Client: The target is a bacterial four helix bundle protein: MRDFRKYDVWKLSHELVLEVYKITSEFPNSEKFQLTSQMQRAAYSIPSNFCEGCGRDSDKDFNRFVQIALGSAHELEYFFILAKDLSIISTESEEKFSKAINDIKRKLYNLSKKLKK

The starting nanobody, numbered sequentially along its chain, is: QLQLVESGGGLVQPGGSLRLSCEASGFYVILGSMAWYRQAPGKQRELVAFISDEGTTKYADSVKGRFTISRDNAKNTVYLQMNSLRPEDTAIYYCAKERVLGGRYRADYWGKGTPVTVSS

The two are predicted to dock like this:
């Protein structure tokens, strides 16, 4: 079994979750329960699925969960695009979060490549 | 674990300049709120400069117009440019990651500090 705390991608994704909760707390009440909930779920699914994968016996099983975490990162990226196009967040905010999300995606992708060998 | 590593401190004459750096790991500076604090011997630690996640800055009155906080998101680093230094600026300078709790900012993580001495 792997210690998820030793992975930079887990540390970074966990802190990203905290920032997503912070920005979604500022959403208009009309959107608070709909988009807020979906963004928060997509965000915490990244480190949560990574942690579940760390509890698995094989690299193949670990990689399945790394891929699920990567999928959640793609979903979160979409939600930021949507929030920007709905004028709920600024273009600047969307760009900042997308940079962080894409760095996490790259780290998850690289880990997945190593596990597939 | 989150880490903040300060550098750039040293000895400087009054009127001089220094640039402090704070390199962060374990979180993204572009998404966070960051601050510089200082503590002179026998004094309480005080806020010097703050930058919000939105880029809004705030300064202690004693340093306004002389100090500038900034960040380089590509390097995940926060800076404190200190100009027109005075002997009373002598202190250990700490970088901090700020967190909003109950609508107020609080320093959540601290660096080890970098000493600054301003004297003839």
């Amino acid at each position: 079994m792997r210690d998820f705390r030793k992975y930079d991608v887990w540390k970074l994704s966990h802190e990203l979750v905290l920032e997503v909760y912070k920005i979604t707390s500022e959403f208009p009440n009309s959107e608070k329960f709909q988009l807020t909930s979906q963004m928060q779920r997509a965000a915490y699914s990244i480190p949560s699925n990574f942690c579940e994968g760390c509890g698995r016996d094989s690299d193949k099983d670990f990689n399945r969960f790394v891929q699920i975490a990567l999928g959640s990162a793609h979903e979160l990226e979409y939600f930021f695009i949507l929030a920007k196009d709905l004028s709920i967040i600024s273009t600047e905010s969307e760009e900042k979060f997308s940079k962080a999300i894409n760095d996490i995606k790259r780290k998850l992708y690289n880990l997945s490549k190593k596990l597939k060998k | 674990q989150l880490q903040l590593v300060e550098s750039g401190g040293g000895l400087v004459q009054p009127g001089g300049s220094l640039r402090l750096s704070c390199e962060a790991s374990g979180f993204y500076v572009i998404l966070g709120s960051m601050a510089w604090y200082r503590q002179a011997p026998g004094k309480q630690r005080e806020l010097v400069a703050f930058i919000s996640d939105e880029g809004t800055t705030k300064y202690a009155d004693s340093v306004k117009g002389r100090f500038t906080i900034s960040r380089d998101n590509a390097k995940n680093t926060v800076y404190l440019q200190m100009n027109s230094l005075r002997p009373e600026d002598t202190a250990i300078y700490y970088c901090a990651k700020e967190r909003v709790l109950g609508g107020r900012y609080r320093a959540d993580y601290w660096g080890k500090g970098t000493p600054v001495t301003v004297s003839s």

Consultant: Every structure and every effect on binding discussed here is computed rather than measured.

Client: Does E54K/G55D cost us anything in binding to the target?

Consultant: No, it is predicted to gain binding. In the binder's CDR2 loop, Glu54 sits near the like-charged target Glu26, and lysine turns that mismatch into a salt bridge. Gly55 has no stable partner, whereas Asp55 pairs with target Lys96. Either pairing may contribute, and this mutant becomes the working design.

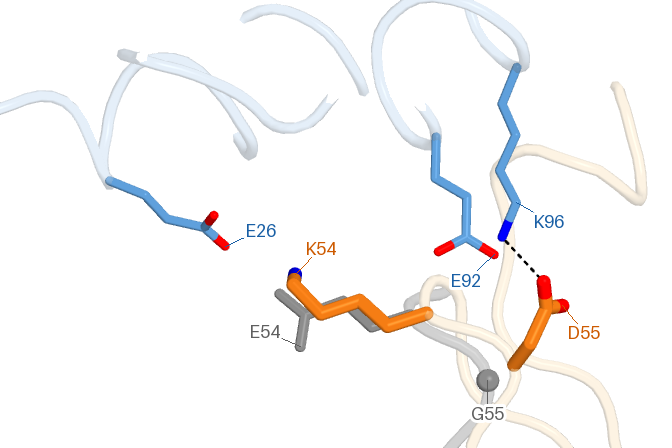
E54K/G55D near target Glu26, Glu92 and Lys96, with old side chains gray, new ones orange and target residues blue. The close-ups each come from a single predicted structure, whose polar contacts are dashed; some don't hold up in repeat predictions, and the text doesn't count them.

Client: Does I30W/L31Y compromise binding relative to the working design?

Consultant: Yes, severely, by prediction. In CDR1, Ile30 rests against target Lys96, while Leu31 nestles among target Glu19, Lys96, Phe97 and Ala100. The mutant cannot be placed reliably. Tyrosine may fit poorly in the leucine's niche, but the two mutations' effects cannot be separated.

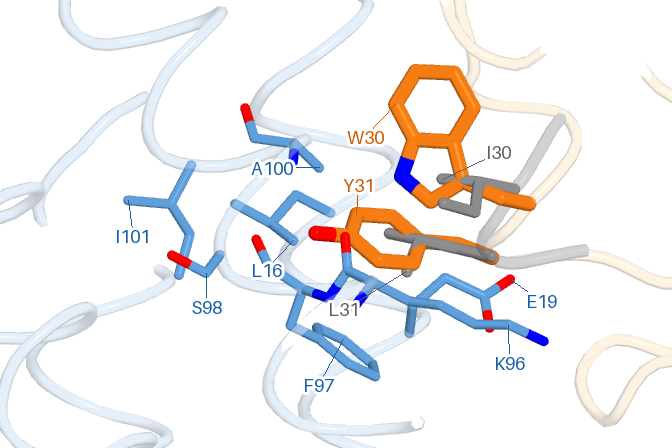
I30W/L31Y laid onto the earlier pose, near target Glu19, Lys96, Phe97 and Ala100.

Client: Is the I30D/A107P mutant a tighter or a looser binder?

Consultant: Much looser in the prediction, with no dependable pose. Aspartate might seem a good partner for target Lys96, but it gives up the nonpolar surface Ile30 lays against that residue. Ala107, in CDR3, has no lasting target contact, though proline could alter the loop's shape.

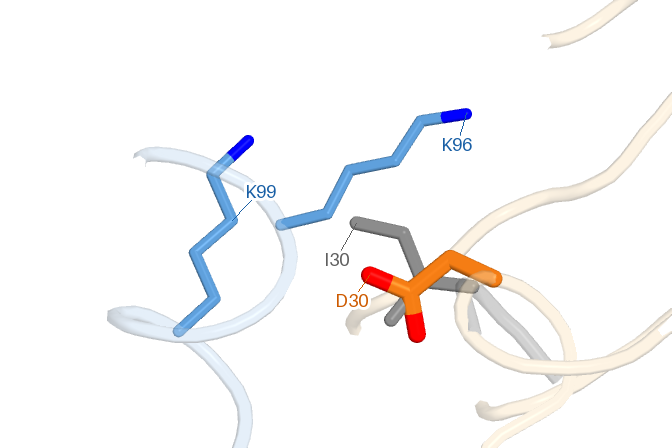
I30D laid onto the earlier pose, beside target Lys96 and Lys99.

Client: Can F27L/D55F be regarded as beneficial for engaging the target?

Consultant: No, it is predicted to be highly detrimental. It removes both the CDR1 ring lying against target Glu15 and the charge that pairs with target Lys96. No convincing pose emerges, and either loss could be responsible.

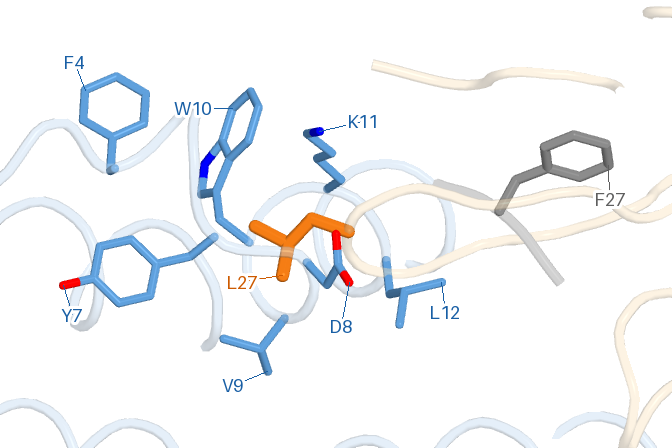
F27L superimposed on the earlier pose, with target Asp8, Lys11 and Leu12.

Client: If we swap in G26L, does the binder hold on any differently?

Consultant: Yes, it is expected to lose much of its hold, so glycine stays in the working design. Gly26, in CDR1, only grazes target Lys11, Leu12 and Glu15. This mutant has no trustworthy placement, and the contacts don't explain the drop.

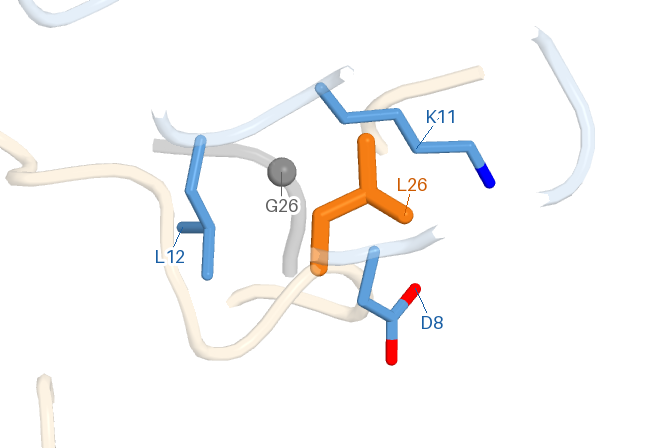
G26L laid onto the earlier pose, near target Asp8, Lys11 and Leu12.

Client: Is F27P/Y28G a poorer binder than the working design?

Consultant: Yes, far poorer as modelled, with its position unresolved. Binder Tyr28 lies against target Leu12, Ala100, Asp103 and Ile104, and hydrogen-bonds to Asp103. Removing it along with Phe27 strips two neighboring rings from the interface, and proline and glycine may also reshape CDR1.

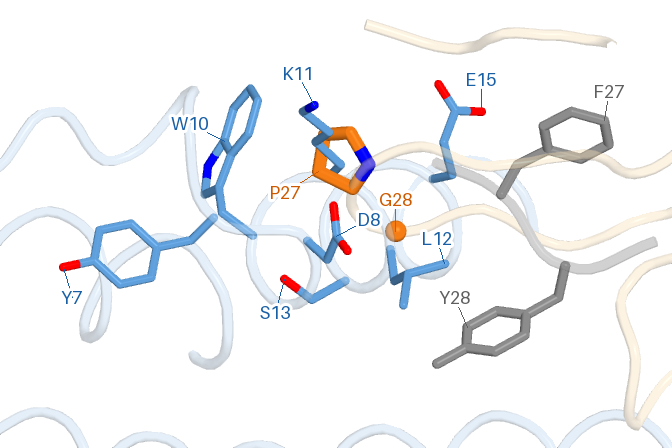
F27P/Y28G superimposed on the earlier pose, near target Lys11, Leu12 and Glu15.

Client: Does Y28I/D55W cost us any binding?

Consultant: Yes, predicted binding falls, and the nanobody sits differently. Ile28 leaves the tyrosine's site for target Glu19, Lys96, Phe97 and Ala100, the patch binder Leu31 occupies in the working design. The hydrogen bond to target Asp103 is gone, and Trp55 finds no stable contact to replace the aspartate's salt bridge.

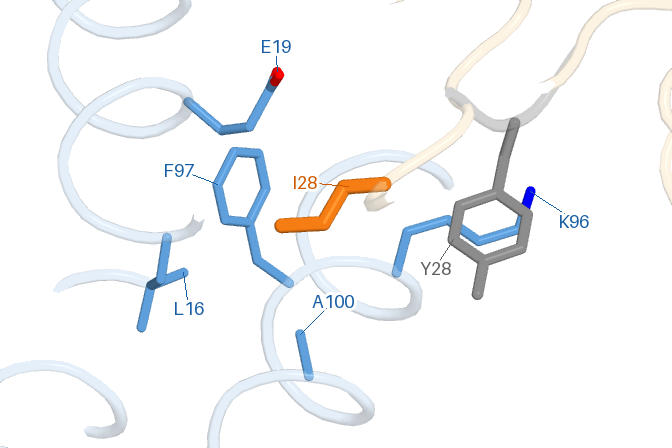
Y28I with the old binder laid onto the new pose, near target Glu19, Lys96, Phe97 and Ala100.

Client: Does Y28F/D55G compromise binding?

Consultant: Yes, the computed loss is large, and no reliable pose remains. Phenylalanine keeps the ring but lacks the hydroxyl suited to bonding with target Asp103, while returning to Gly55 removes the bridge to target Lys96. These polar contacts probably matter, though their shares are unknown.

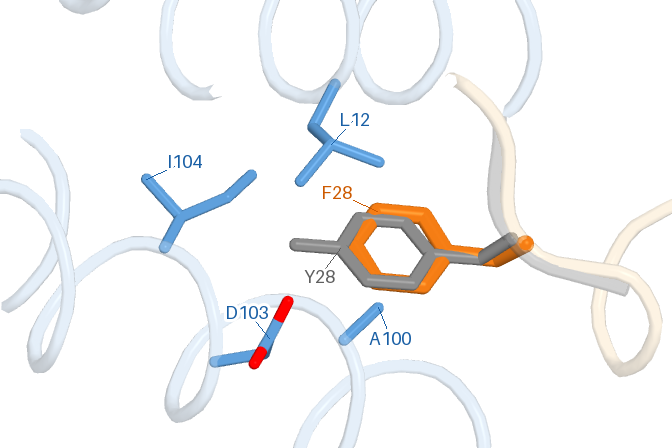
Y28F among target Leu12, Ala100, Asp103 and Ile104.

Client: Relative to the working design, is I30W/R99L tighter or looser?

Consultant: Tighter, according to the prediction, and both mutations carry forward. Where Ile30 touches only target Lys96, Trp30 spreads across target Lys96, Lys99 and Ala100 and hydrogen-bonds to the Lys96 backbone. Its indole offers both a broad face for the lysines' carbon chains and an NH donor.

Binder position 99, in CDR3, has no steady contact before or after, but binder Lys97 gains a salt bridge to target Glu19. Neither mutation can take sole credit. Since tryptophan fits here, L31Y looks the likelier culprit in I30W/L31Y.

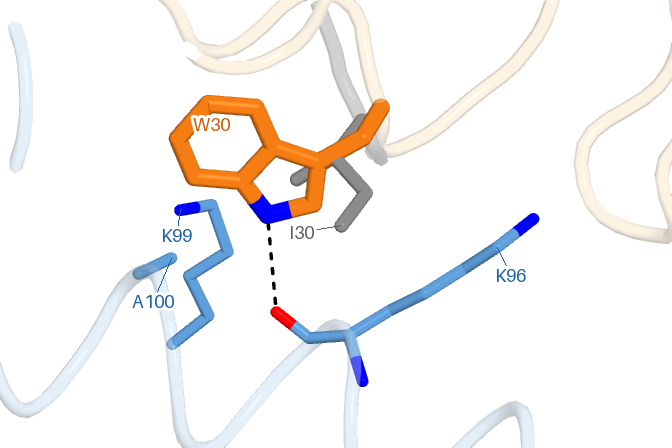
I30W beside target Lys96, Lys99 and Ala100.

Client: Can K97R be regarded as beneficial?

Consultant: No, it is modelled as detrimental. This CDR3 residue keeps its positive charge, but its salt bridge moves from target Glu19 to Glu15. That suggests the geometry of the pairing matters as well as the charge.

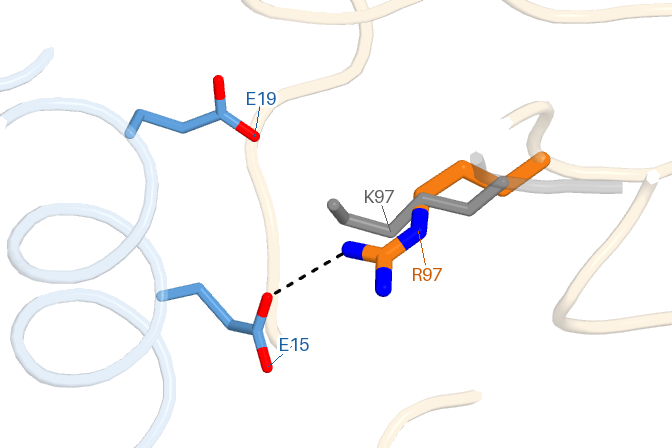
K97R with target Glu15 and Glu19.

Client: With Y28V/L31G swapped in, does the binder hold on differently?

Consultant: Yes, its predicted hold weakens sharply, leaving no credible pose. Valine lacks the reach and hydrogen bonding that Tyr28 brings to target Asp103, and glycine has no side chain to fill Leu31's place by target Phe97 and Ala100. Together they probably hollow out the central packing.

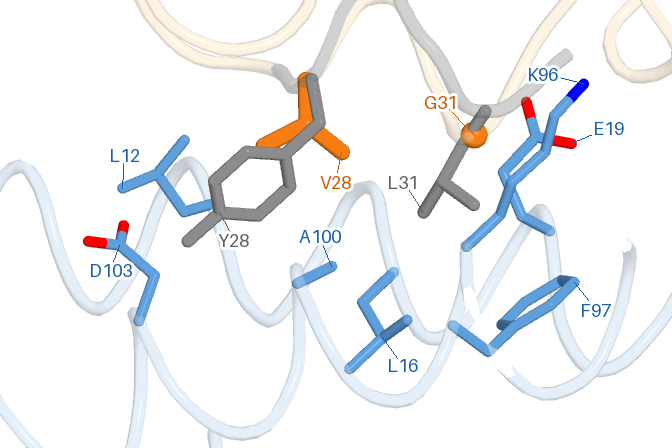
Y28V/L31G laid onto the earlier pose, near target Leu12, Phe97, Ala100 and Asp103.

Client: Is Y28M/D53K a poorer binder than the working design?

Consultant: Yes, much poorer by prediction, and its placement is uncertain. Methionine is nonpolar but has neither tyrosine's ring nor its hydroxyl. In CDR2, Asp53 forms a salt bridge with target Lys22 and a backbone hydrogen bond with target Lys96, despite lying near target Glu26. Lysine might suit that glutamate, but would face a like charge in Lys22. Either mutation could do the damage.

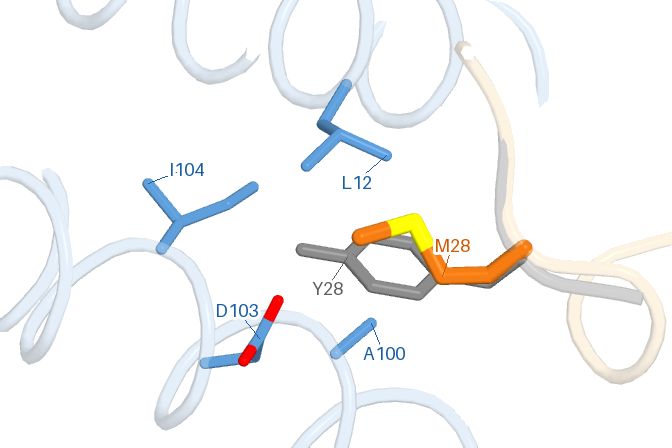
Y28M superimposed on the earlier pose, among target Leu12, Ala100, Asp103 and Ile104.

Client: Does F27W/Y28S cost us anything?

Consultant: Yes, a great deal of predicted binding, with no well-defined pose. Tryptophan keeps an aromatic at the position facing target Glu15, and serine keeps a hydroxyl. Serine is probably too short to span target Leu12 to Asp103 as tyrosine does, although the larger ring at 27 may also contribute.

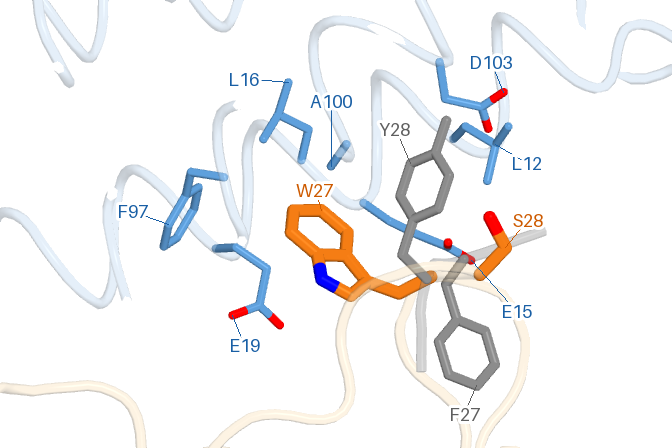
F27W/Y28S near target Leu12, Glu15, Ala100 and Asp103.

Client: Does G26R/F27H compromise binding?

Consultant: Yes, heavily, in the prediction. Arginine puts a long, positive side chain where Gly26 skims target Lys11, Leu12 and Glu15, and histidine replaces Phe27 with a smaller, more polar ring. Repulsion from Lys11 or weaker packing is plausible, but there is no reliable pose to judge from.

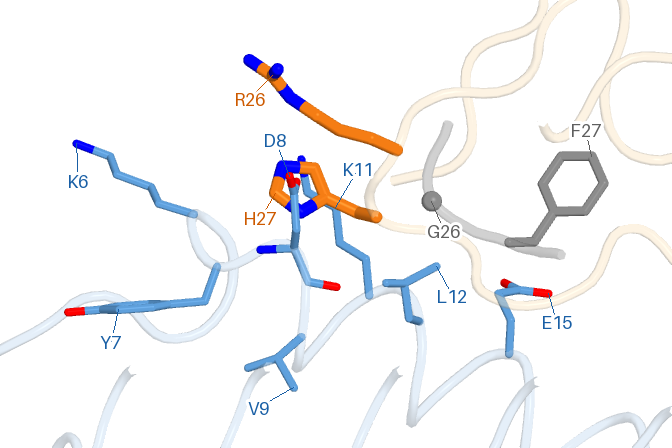
G26R/F27H laid onto the earlier pose, near target Asp8, Lys11, Leu12 and Glu15.

Client: On the present working design, does G26L give a tighter or a looser binder?

Consultant: A tighter one, as computed, and it is kept. In place of glycine's glancing contacts, Leu26 settles against target Asp8 and Lys11, presumably using their nonpolar portions. The same mutation fares badly without I30W/R99L, so its effect depends on the background. That pair may steady the binding arrangement enough for leucine to add useful surface.

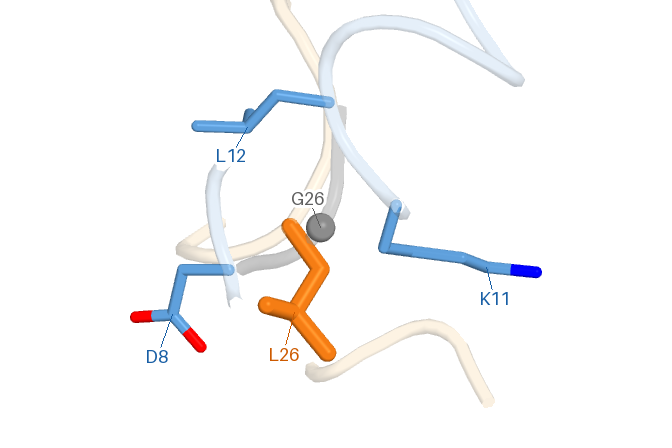
G26L beside target Asp8, Lys11 and Leu12.

Client: Can D53W be regarded as beneficial?

Consultant: No, it is predicted to be strongly detrimental. Trp53 lies against target Lys22, Ile23 and Glu26 and retains the backbone hydrogen bond with target Lys96. However, the salt bridge to Lys22 disappears, as does the one from binder Lys97 to target Glu19. Added packing apparently cannot make up for those charge pairs.

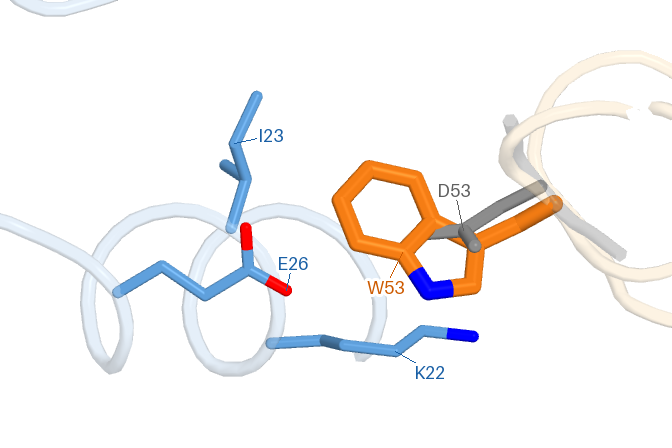
D53W beside target Lys22, Ile23 and Glu26.

Client: Which design comes out best overall?

Consultant: The one carrying G26L/I30W/E54K/G55D/R99L. It is predicted to bind far better than the start, with moderate confidence in the modelled interface. Its sequence is: QLQLVESGGGLVQPGGSLRLSCEASLFYVWLGSMAWYRQAPGKQRELVAFISDKDTTKYADSVKGRFTISRDNAKNTVYLQMNSLRPEDTAIYYCAKELVLGGRYRADYWGKGTPVTVSS

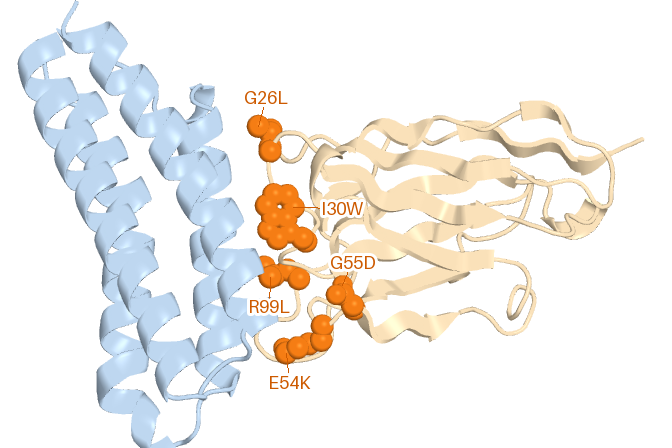
The whole final complex, with the target pale blue, the binder pale orange and side chains that differ from the start as orange spheres.

Client: What does this target want from a binder?

Consultant: The predictions favor a CDR1 that lays aromatic and nonpolar side chains across the helices. Binder Tyr28 covers target Leu12, Ala100 and Ile104 while bonding to Asp103. Binder Phe27 meets target Glu15, Leu31 sits by target Phe97, and Trp30 covers target Lys96 to Ala100. Binder Leu26 helps only in the background containing I30W/R99L. In the final model, binder Leu99 and Val100 also touch target Leu18 and Lys22, respectively.

Around that core, they favor matched charges: binder Asp53, Lys54, Asp55 and Lys97 opposite target Lys22, Glu26, Lys96 and Glu19, respectively. They argue against trading those salt bridges for bulk, and against arginine at binder position 97. Every mutant replacing binder Phe27, Tyr28, Leu31 or Asp55 is predicted to bind worse, so these are best kept, although each is changed only alongside another mutation.